A nanobody against a DUF3006 domain-containing protein

A protein surface that mixes hydrocarbon with charged side chains sets a binder two tasks at once. The nonpolar groups must be shielded from water, while any polar group buried alongside them needs a partner to replace the water it loses. The site studied here, on a DUF3006 domain-containing protein from Thermotogota, posed this problem across a set of β-strands and their adjoining loops. Every structure and outcome described was computed, and none came from a binding measurement.

Target sequence: MSDCEKLLEKIAERFGCKVWVCEKIGKRISHIPGLKAGEERFLPPMVGFEDEKYVVFVQADEMSDQLKDMCEKVIECVRSDRKDRTPPRKGDS

Starting nanobody: QLQLVETGGGLVKPGGSLRLSCVVSGFSVSDYNMAWVRQAPGKELEWVSTIDQETGDTYYEDSVRGRFTISTDNAKNTLYLQMSSLKPEDTAVYYCARLFYVEDTKRYIPTPWGQGTQVTVSS

Here is the predicted structure of the unmutated complex.
Amino acid sequence: MSDCEKLLEKIAERFGCKVWVCEKIGKRISHIPGLKAGEERFLPPMVGFEDEKYVVFVQADEMSDQLKDMCEKVIECVRSDRKDRTPPRKGDS
Amino acid sequence: QLQLVETGGGLVKPGGSLRLSCVVSGFSVSDYNMAWVRQAPGKELEWVSTIDQETGDTYYEDSVRGRFTISTDNAKNTLYLQMSSLKPEDTAVYYCARLFYVEDTKRYIPTPWGQGTQVTVSS
């Protein structure tokens, strides 16, 4: 299980929520396979955190600051795992 | 931070008109499909209207078609709902929302959305 999947499971367990990550493709989104945790809630999805490439959705009773912080960490994790394979030229590797 | 703020609600008599505004920050309304939804007392959320920013097409729930008009002012990053011929059945809290189209489920989800503005239609 990837570090990002483990983080999502921690969020779902700690906050009693469903959480998942989508990739933005232009003005549309698509679920990233495997990047979800928790049981379906009958609540409208909320944006936990969002950047240019990804959005984290949450179904929870409320969106606390702690939950928002953890959603941001999910995005950081996902960006680290999926960064470009051909980075800008660097001088020291 | 993403924020949508609805204003323009109030008390109006049947047959009256109101214009709702939704000022958006954190994203551009021109980049996404936008919608109005409403929740009447003791009822579930109901979709009211959508504007497709890519095509300019507008869509309306059957009970409001011909009476409500959705529009945007992209320079002000603002979504509008012009309501006319209001009926008591239009009484609700009105929310504006951004729509994401989810490719793999082929459904829209409204997120985020604002805190709402109350519209009351009563004699």

Residues are numbered sequentially along each chain, without an antibody numbering scheme. The starting binder relied mainly on its CDR3 loop. Its Tyr101 and Glu103 formed main-chain hydrogen bonds with target Ile29, its Phe100 lay against target Ile29 and Phe57, and its Arg98 made a salt bridge with target Glu50. Each variant was built from the best design so far, the incumbent, and compared with it.

The first variant, Asn33→Tyr/Glu54→Asp/Thr111→Asp, gave a predicted gain. Positions 33 in CDR1 and 54 in CDR2 had lacked steady contacts, but both new side chains lay against target Lys27, and Asp54 formed a salt bridge with it. Lysine suits such a pair, offering a hydrocarbon stem to a ring and a charged tip to a carboxylate. In CDR3, position 111 moved its hydrogen bond from the backbone of target Pro45 to that of Val47, and its packing from Phe57 to Val47. Binder Tyr32 also gained a hydrogen bond to target Lys24. The credit could not be divided, and all three changes were carried forward.

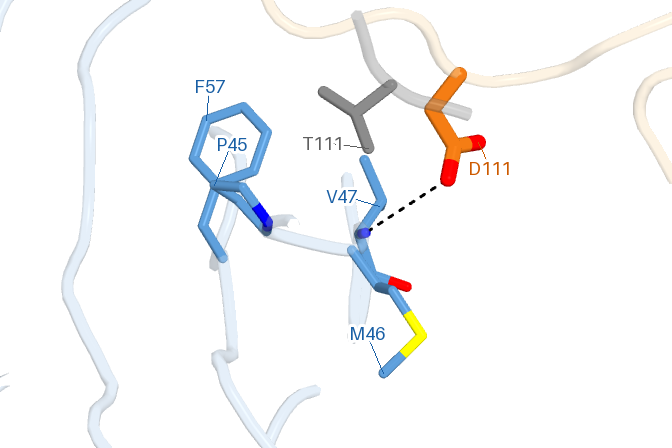
Thr111→Asp is shown with the old side chain in gray, the new one in orange, and target Pro45, Met46, Val47 and Phe57 in blue. Each close-up shows one of several predicted models, with close polar atoms joined by dashes; the text counts only contacts that most of the models share.

With Gln53→Ser/Ile109→Leu, the modelled interaction became much weaker. In CDR2, Gln53 had only grazed target Lys27, and serine made no lasting contact. In CDR3, Leu109 met target Pro45 and Phe57 as isoleucine had, although binder Phe100 lost its contact with target Val47. These modest differences did not explain so large a loss, and the incumbent stayed.

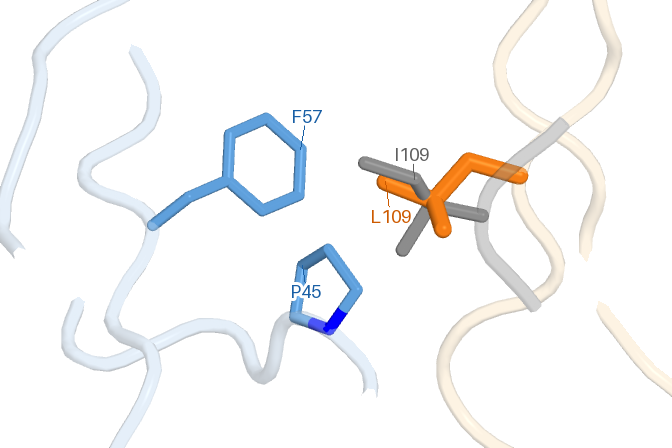
Ile109→Leu is shown beside target Pro45 and Phe57.

The single change Asp104→Ser had a strongly negative predicted effect. The CDR3 aspartate had accepted a hydrogen bond from the backbone of target His31, and with serine the binder could not be placed reliably. The shorter, uncharged side chain may have been unable to maintain that bond.

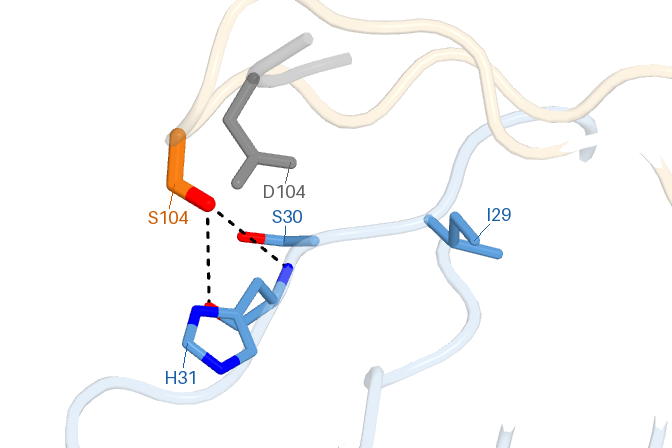
Asp104→Ser is shown with target Ile29, Ser30 and His31.

Tyr101→Trp/Ile109→Met made the nanobody far less likely to bind, by the model. Tyr101 had rested on target Arg28, and Ile109 on target Pro45 and Phe57. No dependable complex emerged, so either the bulkier ring or the more flexible methionine could have been at fault.

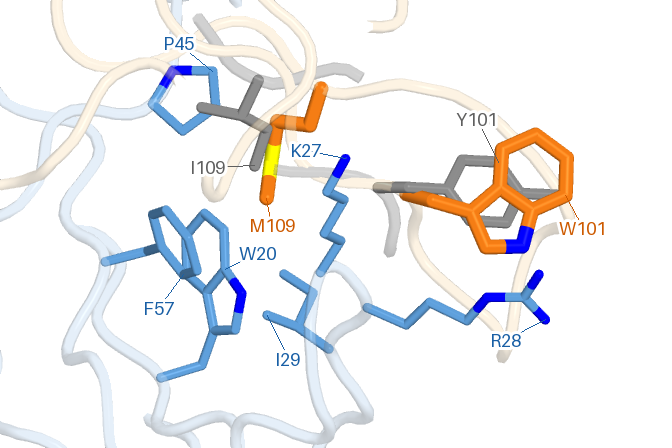
Tyr101→Trp/Ile109→Met is shown among target Trp20, Lys27, Arg28, Ile29, Pro45 and Phe57.

Asp31→Arg/Phe100→Tyr brought a large predicted loss. Position 31 in CDR1 only brushed target Lys27, before and after. Tyr100 kept the contacts of phenylalanine with target Ile29, Val47 and Phe57, reached Val55 and Lys24, and hydrogen-bonded to Lys24 and Glu50. The added contacts thus accompanied a poorer design. Burying the hydroxyl may have cost more than its bonds returned, or the new arginine may have been repelled by Lys27.

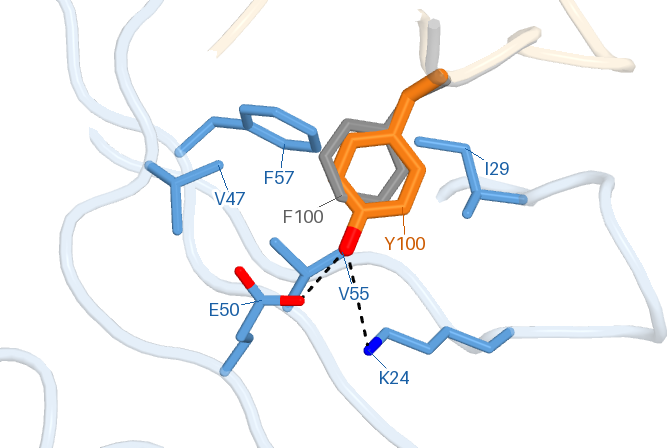
Phe100→Tyr is shown with target Lys24, Ile29, Val47, Glu50, Val55 and Phe57.

When Gln53→Ser was made alone, the modelled interaction became stronger, and the variant became the incumbent. The change removed a glancing contact with target Lys27 and added no steady one, so the contacts left the gain unexplained. It did suggest that Ile109→Leu had caused the earlier paired loss, and that even the position of a methyl branch mattered against target Pro45 and Phe57.

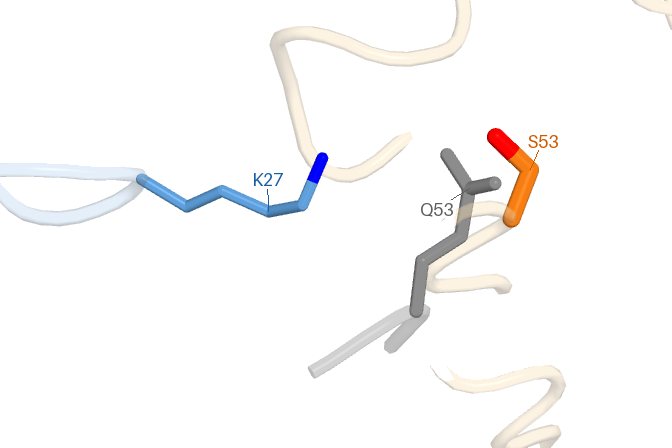
Gln53→Ser is shown near target Lys27.

For Phe100→Ile, the predicted effect was strongly negative. In the incumbent, the ring lay across target Ile29, Val47, Val55 and Phe57, whereas the variant had no trustworthy binding geometry. Hydrophobicity alone seemed insufficient, perhaps because a short, branched side chain could not cover the patch as a flat ring did.

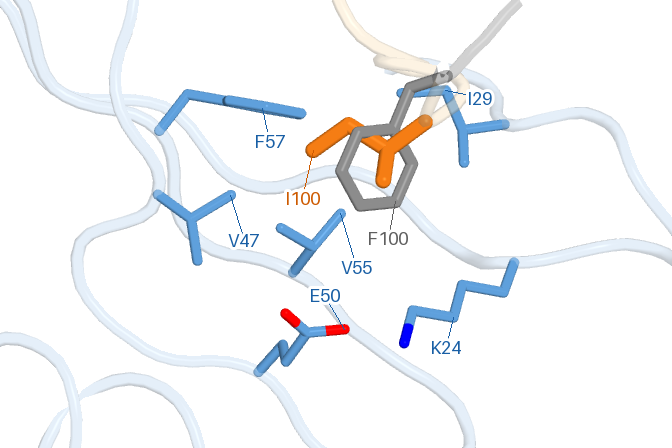
Phe100→Ile is laid onto the earlier design's pose, with target Lys24, Ile29, Val47, Glu50, Val55 and Phe57.

Arg98→Ser/Tyr101→Ile produced a large predicted loss. It removed both the positive charge paired with target Glu50 and the ring lying against target Arg28, and the binder's position became uncertain. Either removal could have accounted for the result.

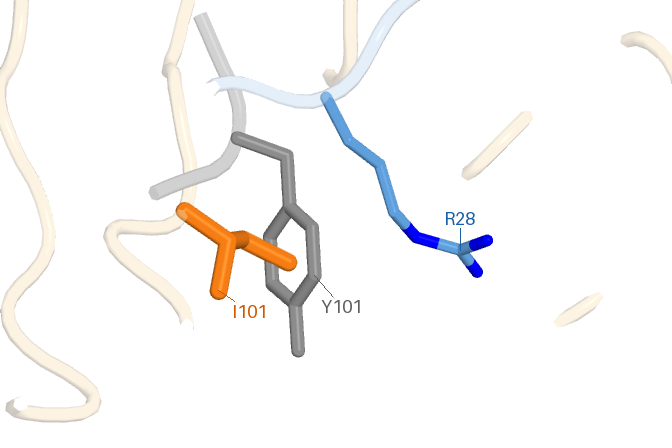
Tyr101→Ile is shown beside target Arg28.

After Glu103→Trp/Asp104→Thr, the modelled interaction was far weaker. Trp103 kept the main-chain bond to target Ile29 and still lay against Arg28, but could not replace the salt bridge to that arginine. Asp104 had hydrogen-bonded to target Ser30 and the His31 backbone, whereas threonine merely touched Ser30. Binder Phe100 also lost touch with target Val55. The missing polar bonds offered a plausible explanation, though neither change was isolated.

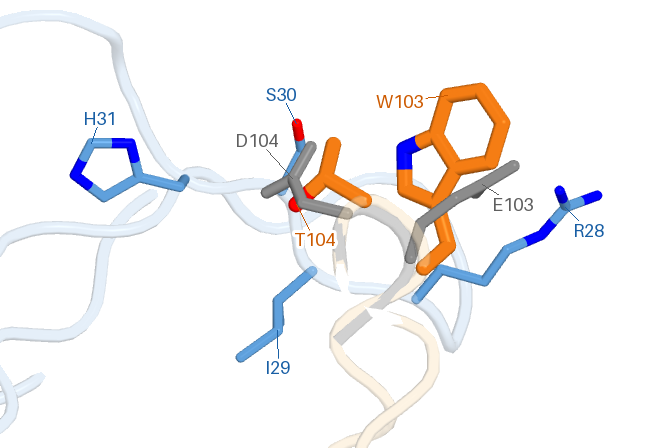
Glu103→Trp/Asp104→Thr is shown along target Arg28, Ile29, Ser30 and His31.

The binder variant Ser30→Asn/Tyr101→Asp was much less likely to bind, by the model. The binder's own Ser30, in CDR1, had made a backbone hydrogen bond to target Lys27, while Tyr101 had covered target Arg28. An aspartate might in principle have paired with that arginine, but no convincing arrangement of the two proteins was found.

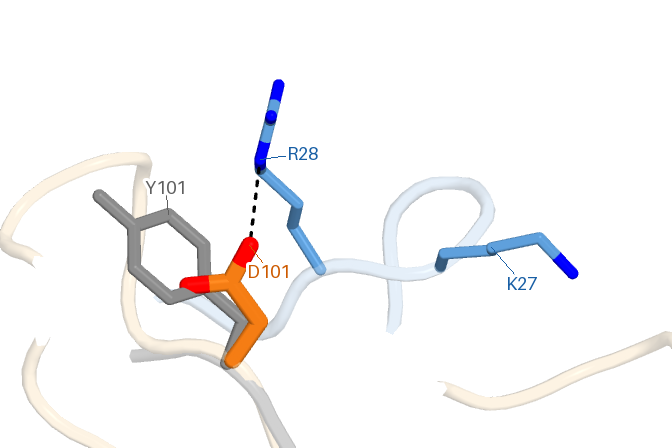
Tyr101→Asp is shown with target Lys27 and Arg28.

Asp31→Tyr/Tyr33→Asp/Asp104→His had a sharply negative predicted effect. Asp31 had been marginal to the interface, but Tyr33 had packed against target Lys27, and Asp104 had bonded to target Ser30 and His31. With three changes and no reliable structure, the cause remained open.

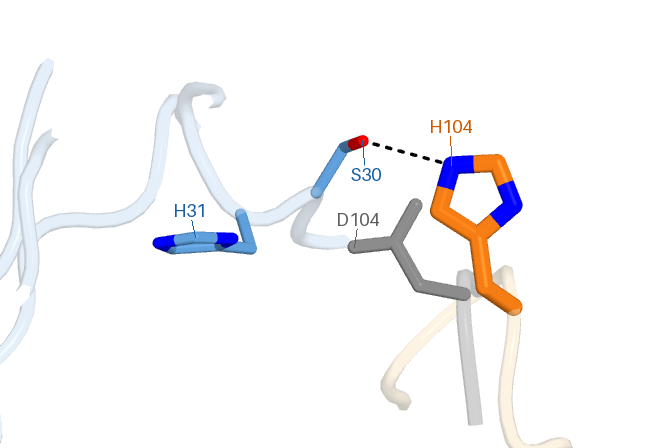
Asp104→His is shown beside target Ser30 and His31.

Tyr33→Glu/Arg98→Asp greatly weakened the modelled interaction. The ring against target Lys27 was removed, and the partner of target Glu50 was reversed in charge. Repulsion between carboxylates was a reasonable suspicion, but the complex was too uncertain to confirm it.

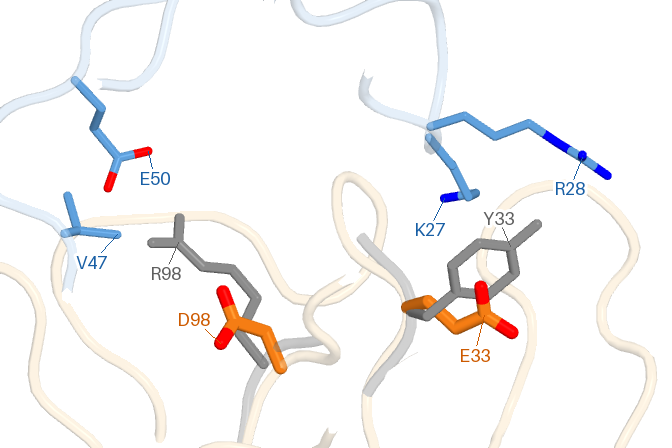
Tyr33→Glu/Arg98→Asp is laid onto the earlier design's pose, with target Lys27, Arg28, Val47 and Glu50.

Asp104→Asn/Asp111→Thr had a positive predicted effect. Asn104 preserved the hydrogen bonds to target Ser30 and the His31 backbone, and now packed against Ser30 as well as His31. An amide of nearly the same shape as aspartate apparently served without the charge. The restored Thr111 gave up the bond to the backbone of target Val47 and only skimmed the surface, while binder Phe100 lost contact with target Val47 and Val55. Shedding two charges may have lowered the cost of removing water from the interface. Neither change could be credited separately, and both entered the incumbent.

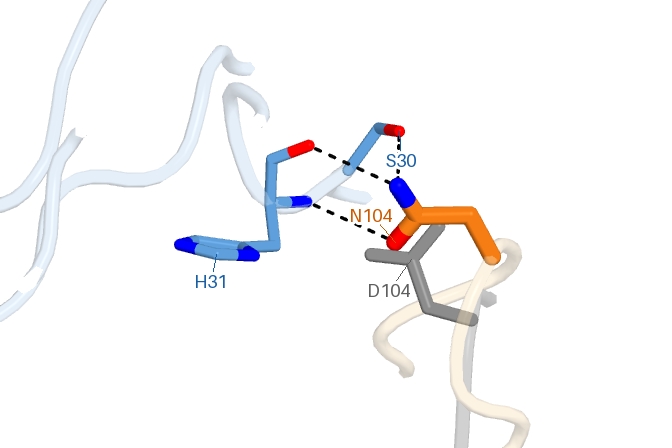
Asp104→Asn is shown with target Ser30 and His31.

Tyr33→Glu/Val102→His/Ile109→Trp led to a heavy predicted loss. All three original residues had supplied packing: Tyr33 against target Lys27, Val102 against target Ile29 and Ser30, and Ile109 against target Pro45 and Phe57. The variant found no well-defined placement, possibly through crowding by the larger CDR3 side chains or through loss of the CDR1 ring.

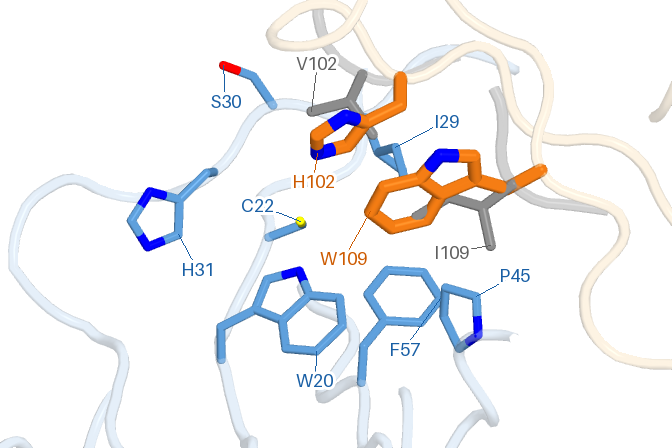
Val102→His/Ile109→Trp is shown among target Trp20, Cys22, Ile29, Ser30, His31, Pro45 and Phe57.

With Asp57→Asn/Val102→Asp, the nanobody was less likely to bind, by the model. Position 57 in CDR2 made no steady contact in either form. Asp102 still touched target Ile29 but no longer Ser30, and binder Asn104 lost its packing against target Ser30 and His31, although Phe100 gained contacts with target Lys24 and Val55. A carboxylate set against the hydrocarbon of Ile29 seemed the likelier cause.

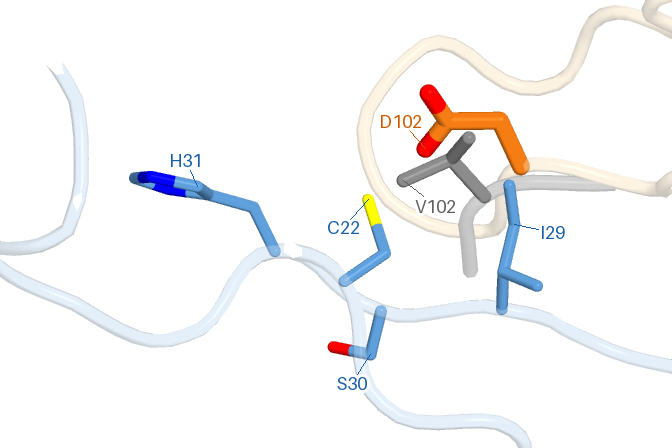
Val102→Asp is shown with target Cys22, Ile29, Ser30 and His31.

Tyr33→Val/Ser53→Met left the modelled interaction much weaker. Tyr33 had lain against target Lys27, with Ser53 just within reach, and neither replacement held a contact. Binder Asp52 also ceased to pack against the lysine. Disruption of this cluster probably outweighed the packing gained by binder Leu2 on target Val47 and by Glu103 on target Arg28.

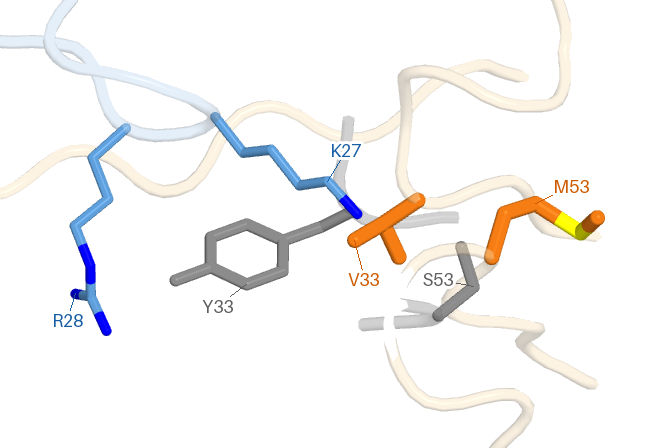
Tyr33→Val/Ser53→Met is shown near target Lys27 and Arg28.

Phe100→Leu/Asn104→Glu gave a large predicted loss. Leu100 touched target Ile29 and Phe57 as the ring had, and Glu104 retained the contacts of asparagine while adding a hydrogen bond to target His31. The contacts did not explain the outcome, although a smaller nonpolar surface or a longer, charged side chain could have fitted less well against the same partners.

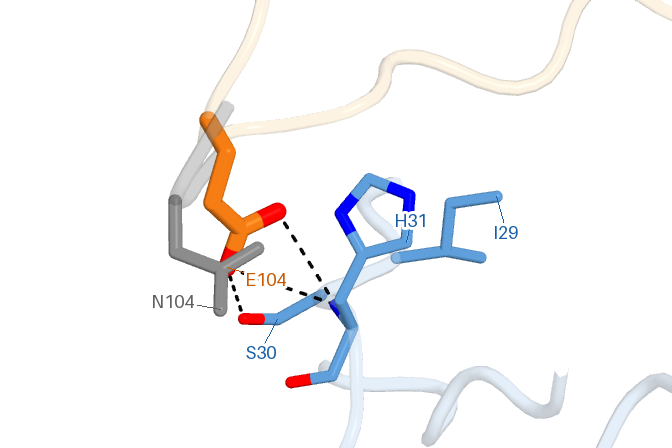
Asn104→Glu is shown beside target Ile29, Ser30 and His31.

The best design overall carried Asn33→Tyr/Gln53→Ser/Glu54→Asp/Asp104→Asn, with position 111 back at its original threonine. It was predicted to bind far better than the start, and its interface was modelled with moderate confidence.

Final nanobody: QLQLVETGGGLVKPGGSLRLSCVVSGFSVSDYYMAWVRQAPGKELEWVSTIDSDTGDTYYEDSVRGRFTISTDNAKNTLYLQMSSLKPEDTAVYYCARLFYVENTKRYIPTPWGQGTQVTVSS

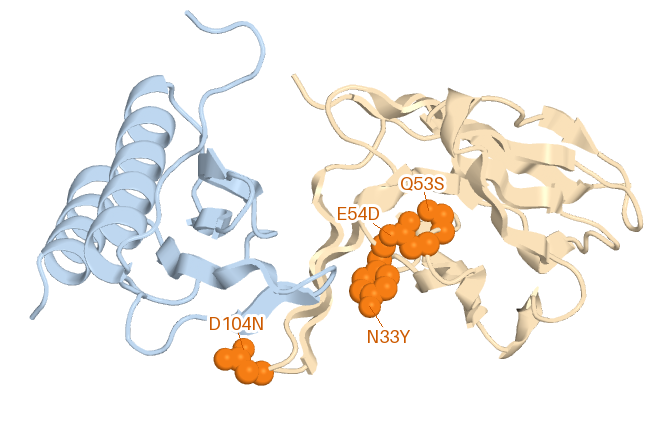
The whole final complex is shown with the target in pale blue, the binder in pale orange, and the side chains that differ from the start as orange spheres.

Taken together, the predictions favored a binder whose CDR3 paired its backbone with target Ile29 through positions 101 and 103 and met the nearby nonpolar surface with closely matched shapes. That meant phenylalanine at 100, isoleucine at 109 and, on less direct evidence, valine at 102. Position 104 was best served by asparagine or aspartate, compact polar residues able to bond to target Ser30 and the His31 backbone. Around target Lys27, the favored arrangement was the ring of Tyr33 and the carboxylates of Asp52 and Asp54, with a small serine at 53. Arg98 opposite target Glu50, and Tyr101 and Glu103 near target Arg28, also appeared worth keeping, although they were only ever changed in combination.

The predictions argued most directly against isoleucine at 100 and serine at 104, and more tentatively against other substitutes for Phe100, a reshaped side chain at 109, a charge at 102, or removal of the ring at 33. At this site they favored side chains of suitable size and shape over those that simply made more contacts.